Substitutions in a minibinder against a Streptomyces SUKH-4 immunity protein

Target, the SUKH-4 immunity protein of an unclassified Streptomyces (possibly one domain of it): MNDIVRWRADRAGVVSDVPARRFLLDHGLPESTILFEADREPSEVFSTEIGDEILRIGSFDDDFDFFLDVGTGEVLFGTDRDPEPVFANTSLSAFVACVRWVDAEFPFYSSSDDTQVKWAAGQQAREVLRSVDLACIEAPEGFWTSFAHDVAIGDYYEGSS

Starting design, a 63-residue minibinder: RRANRRRNLYDLVEELMRKYPGNPEIMAMLEEFREKLEALPDSEFGREDIEEFLRLYEEILAA

Computed backbone of the complex, before any changes:
């Protein structure tokens, strides 16, 4: 499955961070993965309460969104409970690498595997994600920290997708 | 695809209780955590509870 949502120049033009804009034009975003479904339609830039300008780029599940900070190129994750998005990745390229790694690794275990197997899978996920983007794991309330916790407690077993 | 984090934690706690029935310190920690999970409303369950379990499990592994 090689489906990619590449952005056209008019859509990408709102992204002032040059590396992020180039990434969207040249590489695009994966259309559908376990953790990320790319928006096909452009969305509007809006401001957070702390003044970041962000743009939705896709979703995780029905209720959660990923955003791009158009000025810094950072990727953020938003929940419907807390309108302030949390950190995910330092760049789009790091985000896509993390998301693709999860697709390649899933399933992390069987649902019947014991606690130590699940815990070890979570620790390994942390180490891989750290090697891709150190900041994504050092953010204690960030998306990838929560993901690694979910792996460690058995949430990503065979058949859960 | 739906994750049930609360159910996952409950199942893990019960598994660990079956592994350590003769260790009163470990059993006390597990029983306390299970009682917290059972009493906690769904609206209050979150990431901090998962982190607490993982710290508890690390303590068990170190013993």
């Amino acid at each position: 499955m090689n489906d990619i949502v590449r952005w056209r120049a008019d859509r990408a033009g709102v992204v002032s961070d040059v590396p992020a804009r180039r990434f969207l034009l040249d590489h695009g975003l994966p259309e559908s993965t376990i953790l990320f479904e790319a928006d096909r339609e452009p969305s509007e830039v809006f401001s957070t309460e702390i003044g970041d300008e962000i743009l939705r780029i896709g979703s995780f599940d029905d209720d959660f969104d990923f955003f791009l900070d158009v000025g810094t190129g950072e990727v953020l994750f938003g929940t419907d409970r807390d309108p302030e998005p949390v950190f995910a990745n330092t760049s789009l390229s790091a985000f896509v690498a993390c998301v693709r790694w999860v697709d390649a690794e899933f399933p992390f275990y069987s649902s019947s595997d014991d606690t130590q197997v699940k815990w070890a899978a979570g620790q390994q996920a942390r180490e891989v994600l750290r090697s891709v983007d150190l900041a994504c794991i050092e953010a204690p309330e960030g998306f990838w920290t929560s993901f690694a916790h979910d792996v460690a407690i058995g949430d990503y077993y065979e058949g859960s997708s | 695809r739906r994750a049930n984090r609360r159910r996952n934690l409950y199942d893990l706690v019960e598994e660990l209780m079956r592994k350590y029935p003769g260790n009163p310190e470990i059993m006390a920690m597990l029983e306390e955590f299970r009682e917290k999970l059972e009493a906690l409303p769904d609206s209050e369950f979150g990431r901090e509870d998962i982190e607490e379990f993982l710290r508890l499990y690390e303590e068990i592994l170190a013993a």

All structures and changes in binding described here were computed, and none was confirmed by experiment.

Step 1. The substitution was arginine 5 to lysine, in the binder's first helix, where the arginine formed a salt bridge with the target's Asp150 and lay against Ile153. Checked in silico, it looked like an upgrade and became the running best. Lys5 kept the salt bridge and packed against Asp150, Ile153 and Asp155. Since both side chains are positive, the gain probably came from fit, with the slimmer lysine settling more easily between the acidic residues.

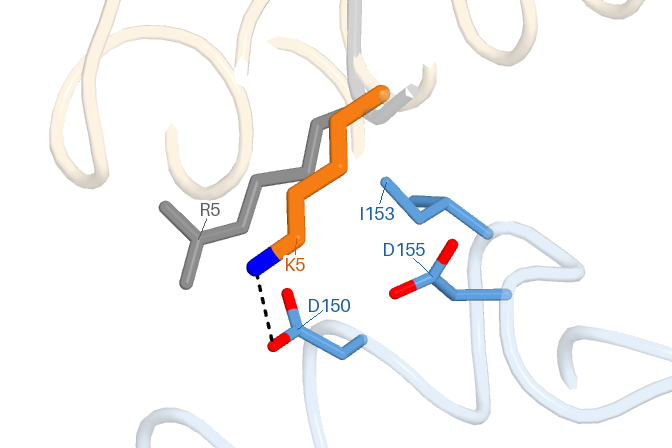
Arginine 5 to lysine beside the target's Asp150, Ile153 and Asp155, with the old side chain gray, the new one orange and the target's residues blue. Here and below, any dashes link polar atoms that lie close in one sampled model; the text goes by what most predictions agree on, which may be fewer bonds.

Step 2. Arginine 1 to glutamate was paired with arginine 47 to tyrosine. The binder's N-terminal Arg1 had no lasting contact, while Arg47, in its third helix, made a salt bridge and a backbone hydrogen bond with the target's Glu141. Under these substitutions, predicted affinity fell steeply, and the running best stood. The variant could not be placed reliably on the target. Removing positive charge opposite an acidic surface was a plausible cause, though neither change was tested alone.

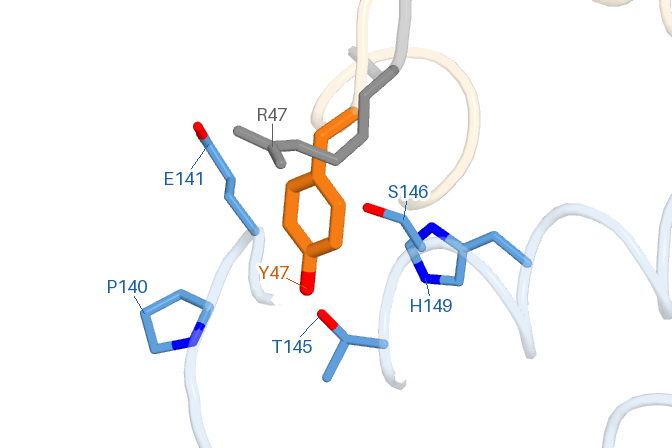
Arginine 47 to tyrosine, with the target's Pro140, Glu141 and His149 among the residues drawn.

Step 3. Leucine 9 to valine, in the first helix, came with isoleucine 50 to glutamate, in the third. Both original residues rested on the target's Ile153, and Ile50 also touched His149. When the pair was introduced, modelled binding became far looser, and it was discarded. No dependable binding geometry emerged. Shortening one hydrophobic side chain and putting a charge on the other may have broken up the nonpolar cover over Ile153.

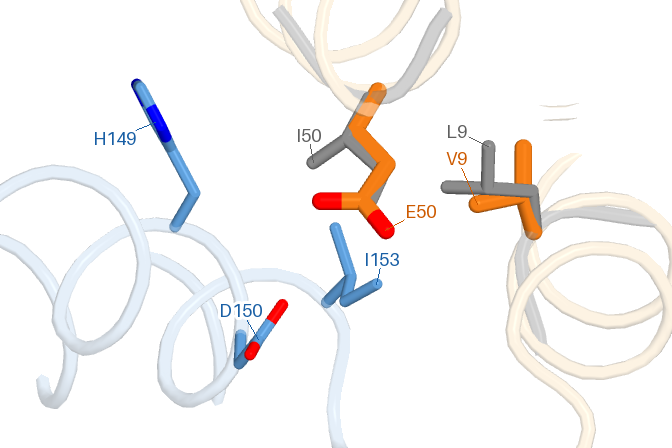
Leucine 9 to valine and isoleucine 50 to glutamate near the target's His149, Asp150 and Ile153.

Step 4. The first helix received asparagine 8 to tyrosine and glutamate 15 to histidine. Asn8 only grazed the target's Ile153, Gly154 and Asp155. Glu15 hydrogen-bonded to the side chain and backbone of the target's Thr115, but sat close to the like charge of Asp114. In silico, the pair looked like a severe downgrade and was dropped. The binder's placement was uncertain, so crowding by the tyrosine and loss of the Thr115 bonds remained only possibilities.

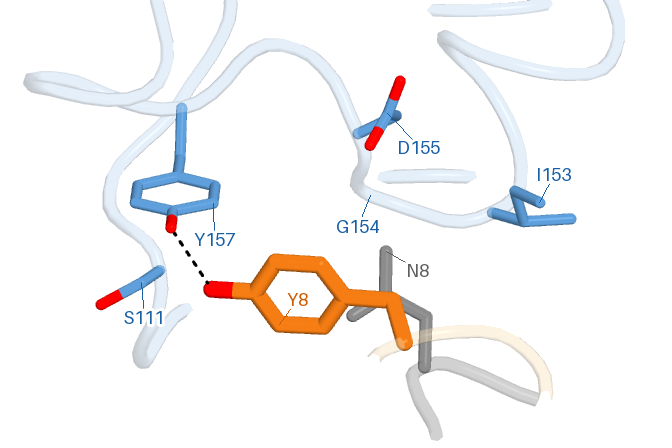
Asparagine 8 to tyrosine, with the target's Ile153, Gly154, Asp155 and Tyr157.

Step 5. Asparagine 8 to aspartate was combined with leucine 61 to phenylalanine. Asn8 lightly brushed the target from Ile153 to Asp155, and Leu61, late in the binder's third helix, leaned on the target's Trp119. With these changes, computed affinity moved far downward, leaving the running best in place. The model gave no trustworthy complex. The new aspartate might have repelled Asp155, or the phenyl ring might have fitted poorly against the tryptophan.

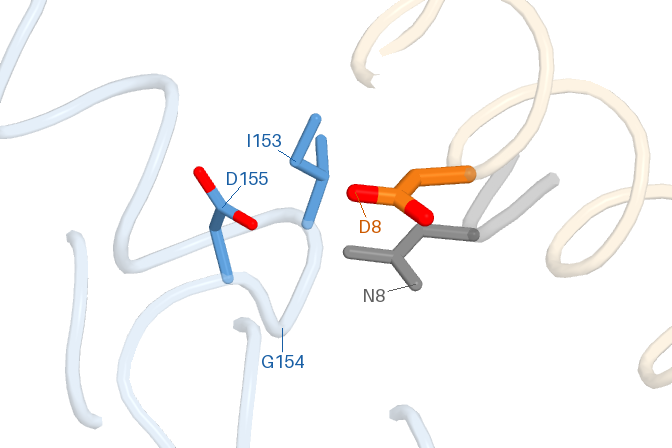
Asparagine 8 to aspartate beside the target's Ile153, Gly154 and Asp155.

Step 6. The substitutions were asparagine 4 to histidine and lysine 5 to arginine, both in the first helix. Asn4 had no regular partner, whereas Lys5 paired with the target's Asp150 and packed on Ile153 and Asp155. Introducing them gave much looser predicted binding, and neither was kept. His4 hydrogen-bonded to Asp155 and touched Tyr157. Arg5 held the salt bridge but lost the Asp155 contact, and the binder's Glu58 parted from the target's Trp119. Undoing step 1 probably contributed, but the histidine's share could not be separated.

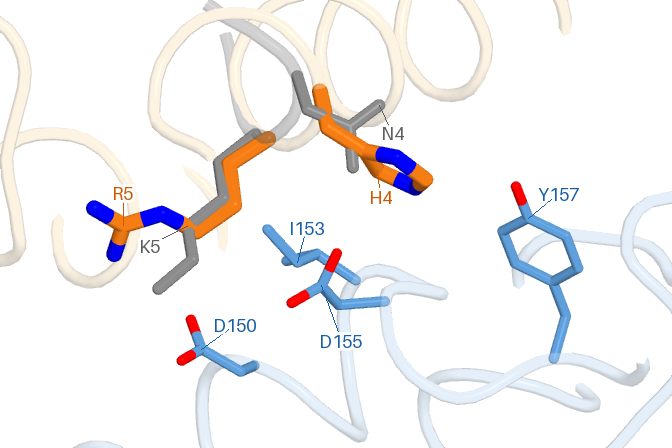
Asparagine 4 to histidine and lysine 5 to arginine, with the target's Asp150, Ile153, Asp155 and Tyr157.

Step 7. Arginine 1 to tyrosine was tried alone, at a terminal residue with no persistent hold on the target. The computational check showed a major downgrade, and the arginine stayed. Tyr1 packed against the target's Phe60 and Phe64 and made a backbone hydrogen bond with Asp61, while the binder's Lys5 gained a salt bridge to Asp155. These added contacts did not explain the loss. One possibility was that positive charge near the target's acidic loops mattered even without a fixed partner.

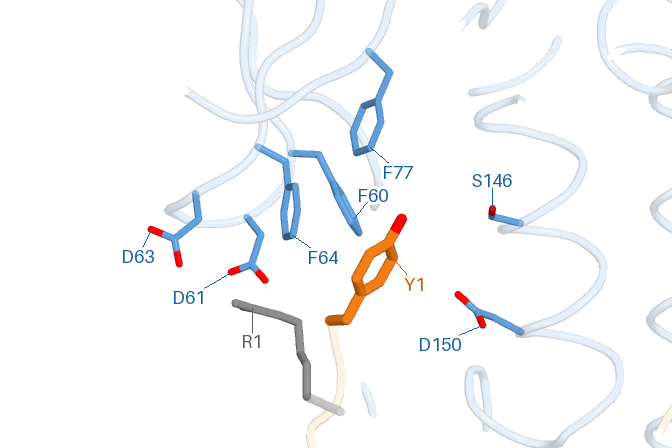
Arginine 1 to tyrosine among the target's Phe60, Asp61, Asp63 and Phe64.

Step 8. Asparagine 8 to serine accompanied glutamate 15 to glutamine. Asn8 sat at the fringe of the target's Ile153 to Asp155, and Glu15 bonded to Thr115 close to Asp114. Under this pair, predicted affinity dropped sharply, and the running best was unchanged. No reliable arrangement of the two chains was found. Glutamine should have relieved the repulsion from Asp114, so either the carboxylate was valuable as a hydrogen-bond acceptor or serine suited position 8 poorly.

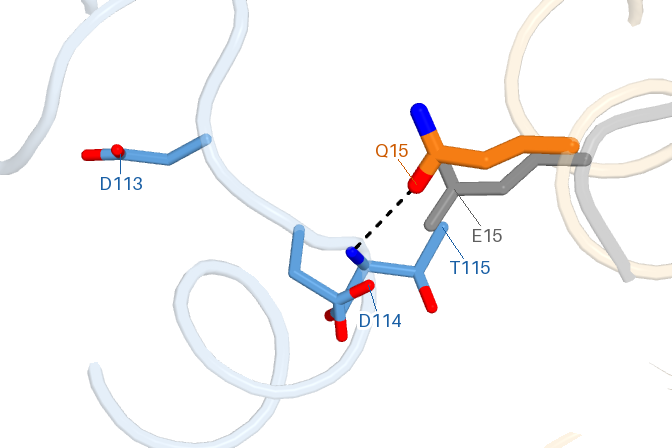
Glutamate 15 to glutamine next to the target's Asp113, Asp114 and Thr115.

Step 9. Asparagine 4 to arginine, in the first helix, was made with glutamate 25 to arginine, in the second. Neither original residue engaged the target consistently. Once both were introduced, modelled binding tightened, and the variant became the running best. Arg4 formed a salt bridge with the target's Asp155, the binder's Arg1 picked up contact with Phe60, and Arg25 remained without a partner. The salt bridge was the most visible explanation, but both substitutions made the binder more positive toward an acidic target, and neither could be credited alone.

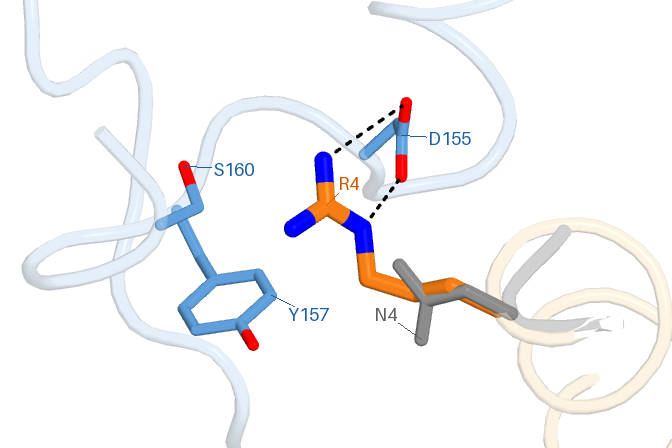
Asparagine 4 to arginine, with the target's Asp155, Tyr157 and Ser160.

Step 10. The substitution was leucine 12 to asparagine, midway along the first helix, where the leucine lay against the target's Thr115 and Ile153. Examined in silico, it appeared to be an improvement and was carried forward. Asn12 still packed on Thr115, and now hydrogen-bonded to it and to the backbone of Ile153. The binder's Asn8 also came to rest on Ile153. The amide apparently satisfied polar groups that leucine could only cover, linking two separate stretches of the target.

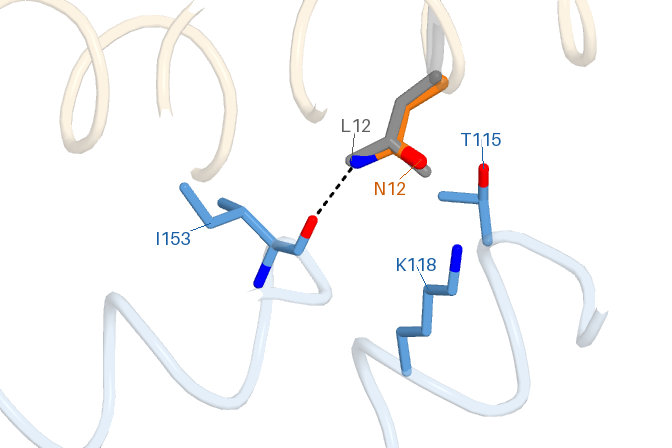
Leucine 12 to asparagine, with the target's Thr115, Lys118 and Ile153.

Step 11. Serine 43 to glutamate altered a binder loop residue that had no sustained contact with the target. Under this substitution, computed affinity hardly moved, and the serine was retained. Glu43 found no partner either, and was presumably too far from the interface for its charge to matter.

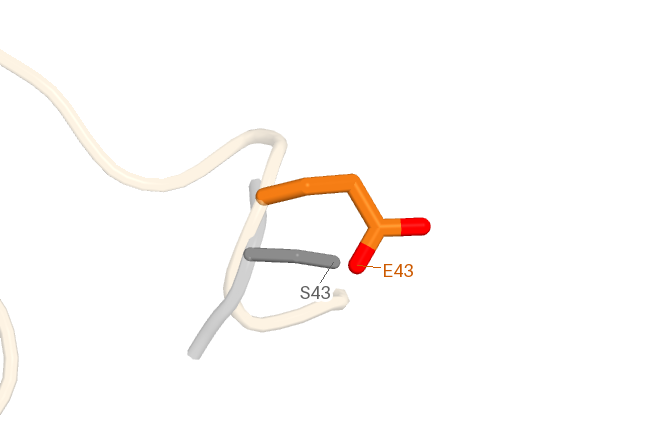
Serine 43 to glutamate, with no target residue near enough to be drawn.

Step 12. Lysine 5 to glutamate reversed the charge of the residue that paired with the target's Asp150 and touched Ile153 and Asp155. With glutamate introduced, predicted binding was far looser, so the lysine stayed. Glu5 still packed against Asp150 and Ile153, but now brought one carboxylate close to another. Trading attraction for repulsion was the likely cause.

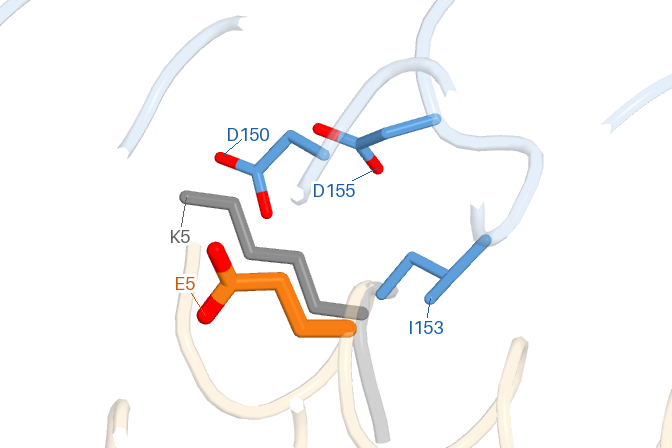
Lysine 5 to glutamate beside the target's Asp150, Ile153 and Asp155.

Step 13. Isoleucine 50 to serine changed the third-helix residue that covered the target's His149 and Ile153. In the calculation it looked like a large downgrade, and it was set aside. Ser50 reached only Ile153, and the binder's Asn8 lost its packing there. A new salt bridge from Arg1 to the target's Asp155 and a hydrogen bond from Arg47 to the Pro140 backbone did not compensate. Together with step 3, this suggested that position 50 needed nonpolar bulk.

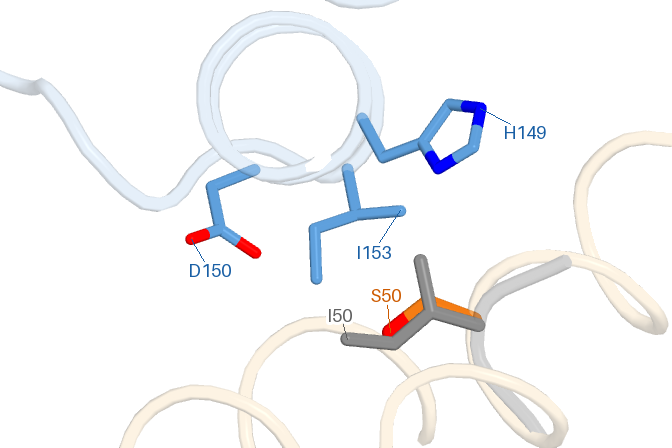
Isoleucine 50 to serine, with the target's His149, Asp150 and Ile153.

Step 14. Arginine 1 to lysine was made at the N-terminus, where the arginine had no stable partner. Under the substitution, predicted affinity stayed about level, and the running best kept its arginine. Lys1 formed salt bridges with the target's Asp61 and Asp63, but exposed ion pairs at a mobile chain end often add little. Set beside step 7, the result suggested that positive charge counted for more here than any particular contact.

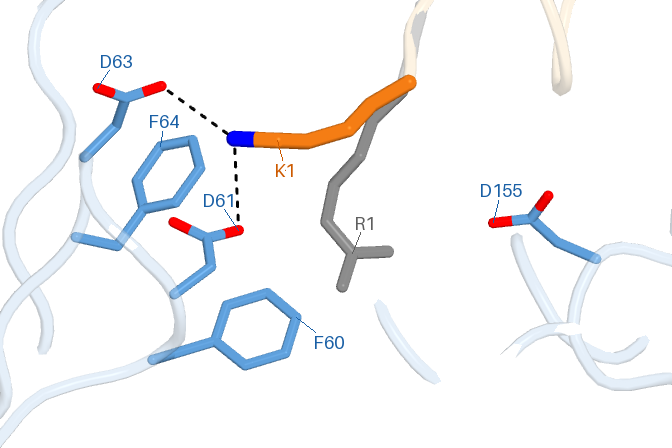
Arginine 1 to lysine near the target's Phe60, Asp61, Asp63 and Phe64.

Step 15. Lysine 5 to phenylalanine was joined by asparagine 12 to glutamate. Lys5 supplied the salt bridge to the target's Asp150, and Asn12 the hydrogen bonds to Thr115 and the Ile153 backbone. Introducing both loosened modelled binding greatly, and they were rejected. The complex could not be modelled with confidence. Phenylalanine cannot form a salt bridge, and a charged glutamate cannot donate a hydrogen bond to a backbone carbonyl, so either could have been responsible.

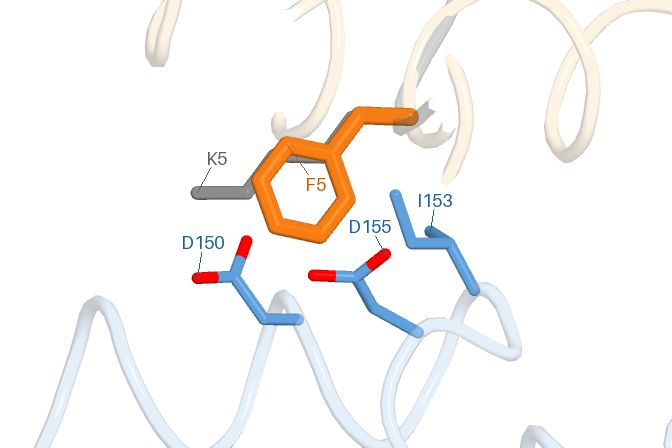
Lysine 5 to phenylalanine, laid onto the earlier design's pose, with the target's Asp150, Ile153 and Asp155.

Step 16. Asparagine 8 to leucine was paired with glutamate 15 to aspartate. Asn8 by then packed on the target's Ile153 and hydrogen-bonded to Asp155, while Glu15 still held Thr115 close to Asp114. Checked in silico, the pair looked like an upgrade and became the running best. Leu8 lay across Ile153, Gly154 and Asp155. Asp15 kept the hydrogen bonds to Thr115 without the close approach to Asp114, and the binder's Asn12 exchanged its side-chain bond with Thr115 for a backbone one. Broader packing and reduced repulsion were both plausible, but their contributions were not separated.

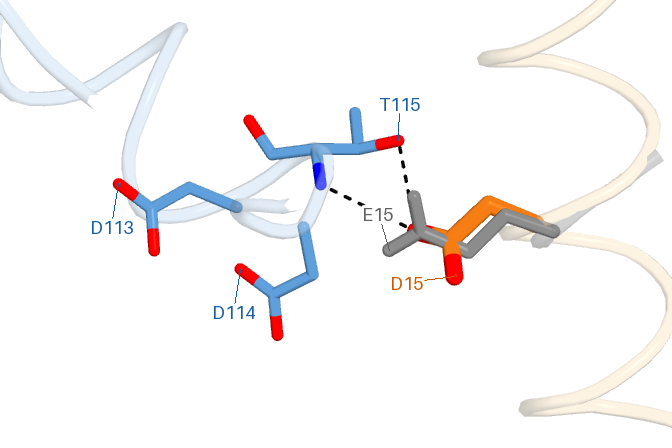
Glutamate 15 to aspartate next to the target's Asp113, Asp114 and Thr115.

The design from step 16 was the best overall, with a confidently modelled interface and predicted binding far better than at the start. It carried Arg4, Lys5, Leu8, Asn12, Asp15 and Arg25.

Final design: RRARKRRLLYDNVEDLMRKYPGNPRIMAMLEEFREKLEALPDSEFGREDIEEFLRLYEEILAA

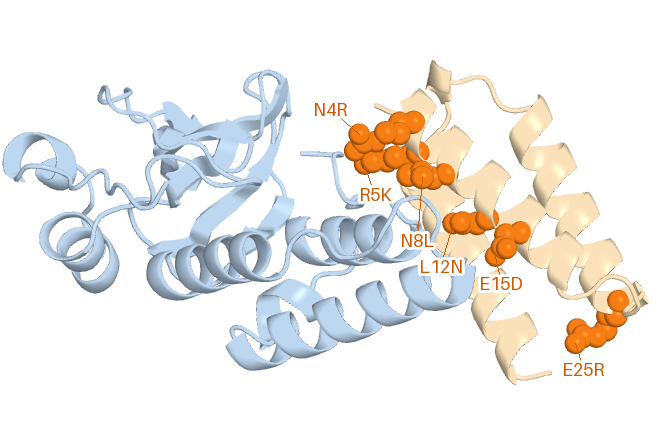
The whole final complex, with the target pale blue, the binder pale orange and the side chains that differ from the start as orange spheres.

For this target, the predictions favored a nonpolar center bordered by positive charge and well-placed hydrogen bonds. The binder's Leu8, Leu9, Ile50 and Leu54 surrounded the target's Ile153, with the last two also covering His149, while its Tyr57, Glu58 and Leu61 met the target's Trp119. Of these, only position 50 was tested singly, and it preferred isoleucine to a small polar residue.

Opposite the target's acidic residues, the predictions favored lysine at binder position 5 for Asp150 and either arginine or lysine at position 1. The best design also paired its Arg4 with Asp155, Lys19 with Asp114 and Arg47 with Glu141. Around the target's Thr115, short polar side chains fared best: asparagine at position 12 and, as part of a paired change, aspartate at 15. The changes to avoid, by these predictions, were a negative charge facing Asp150, loss of nonpolar bulk over His149 and Ile153, and an aromatic residue in place of the N-terminal positive side chain, even when it added contacts.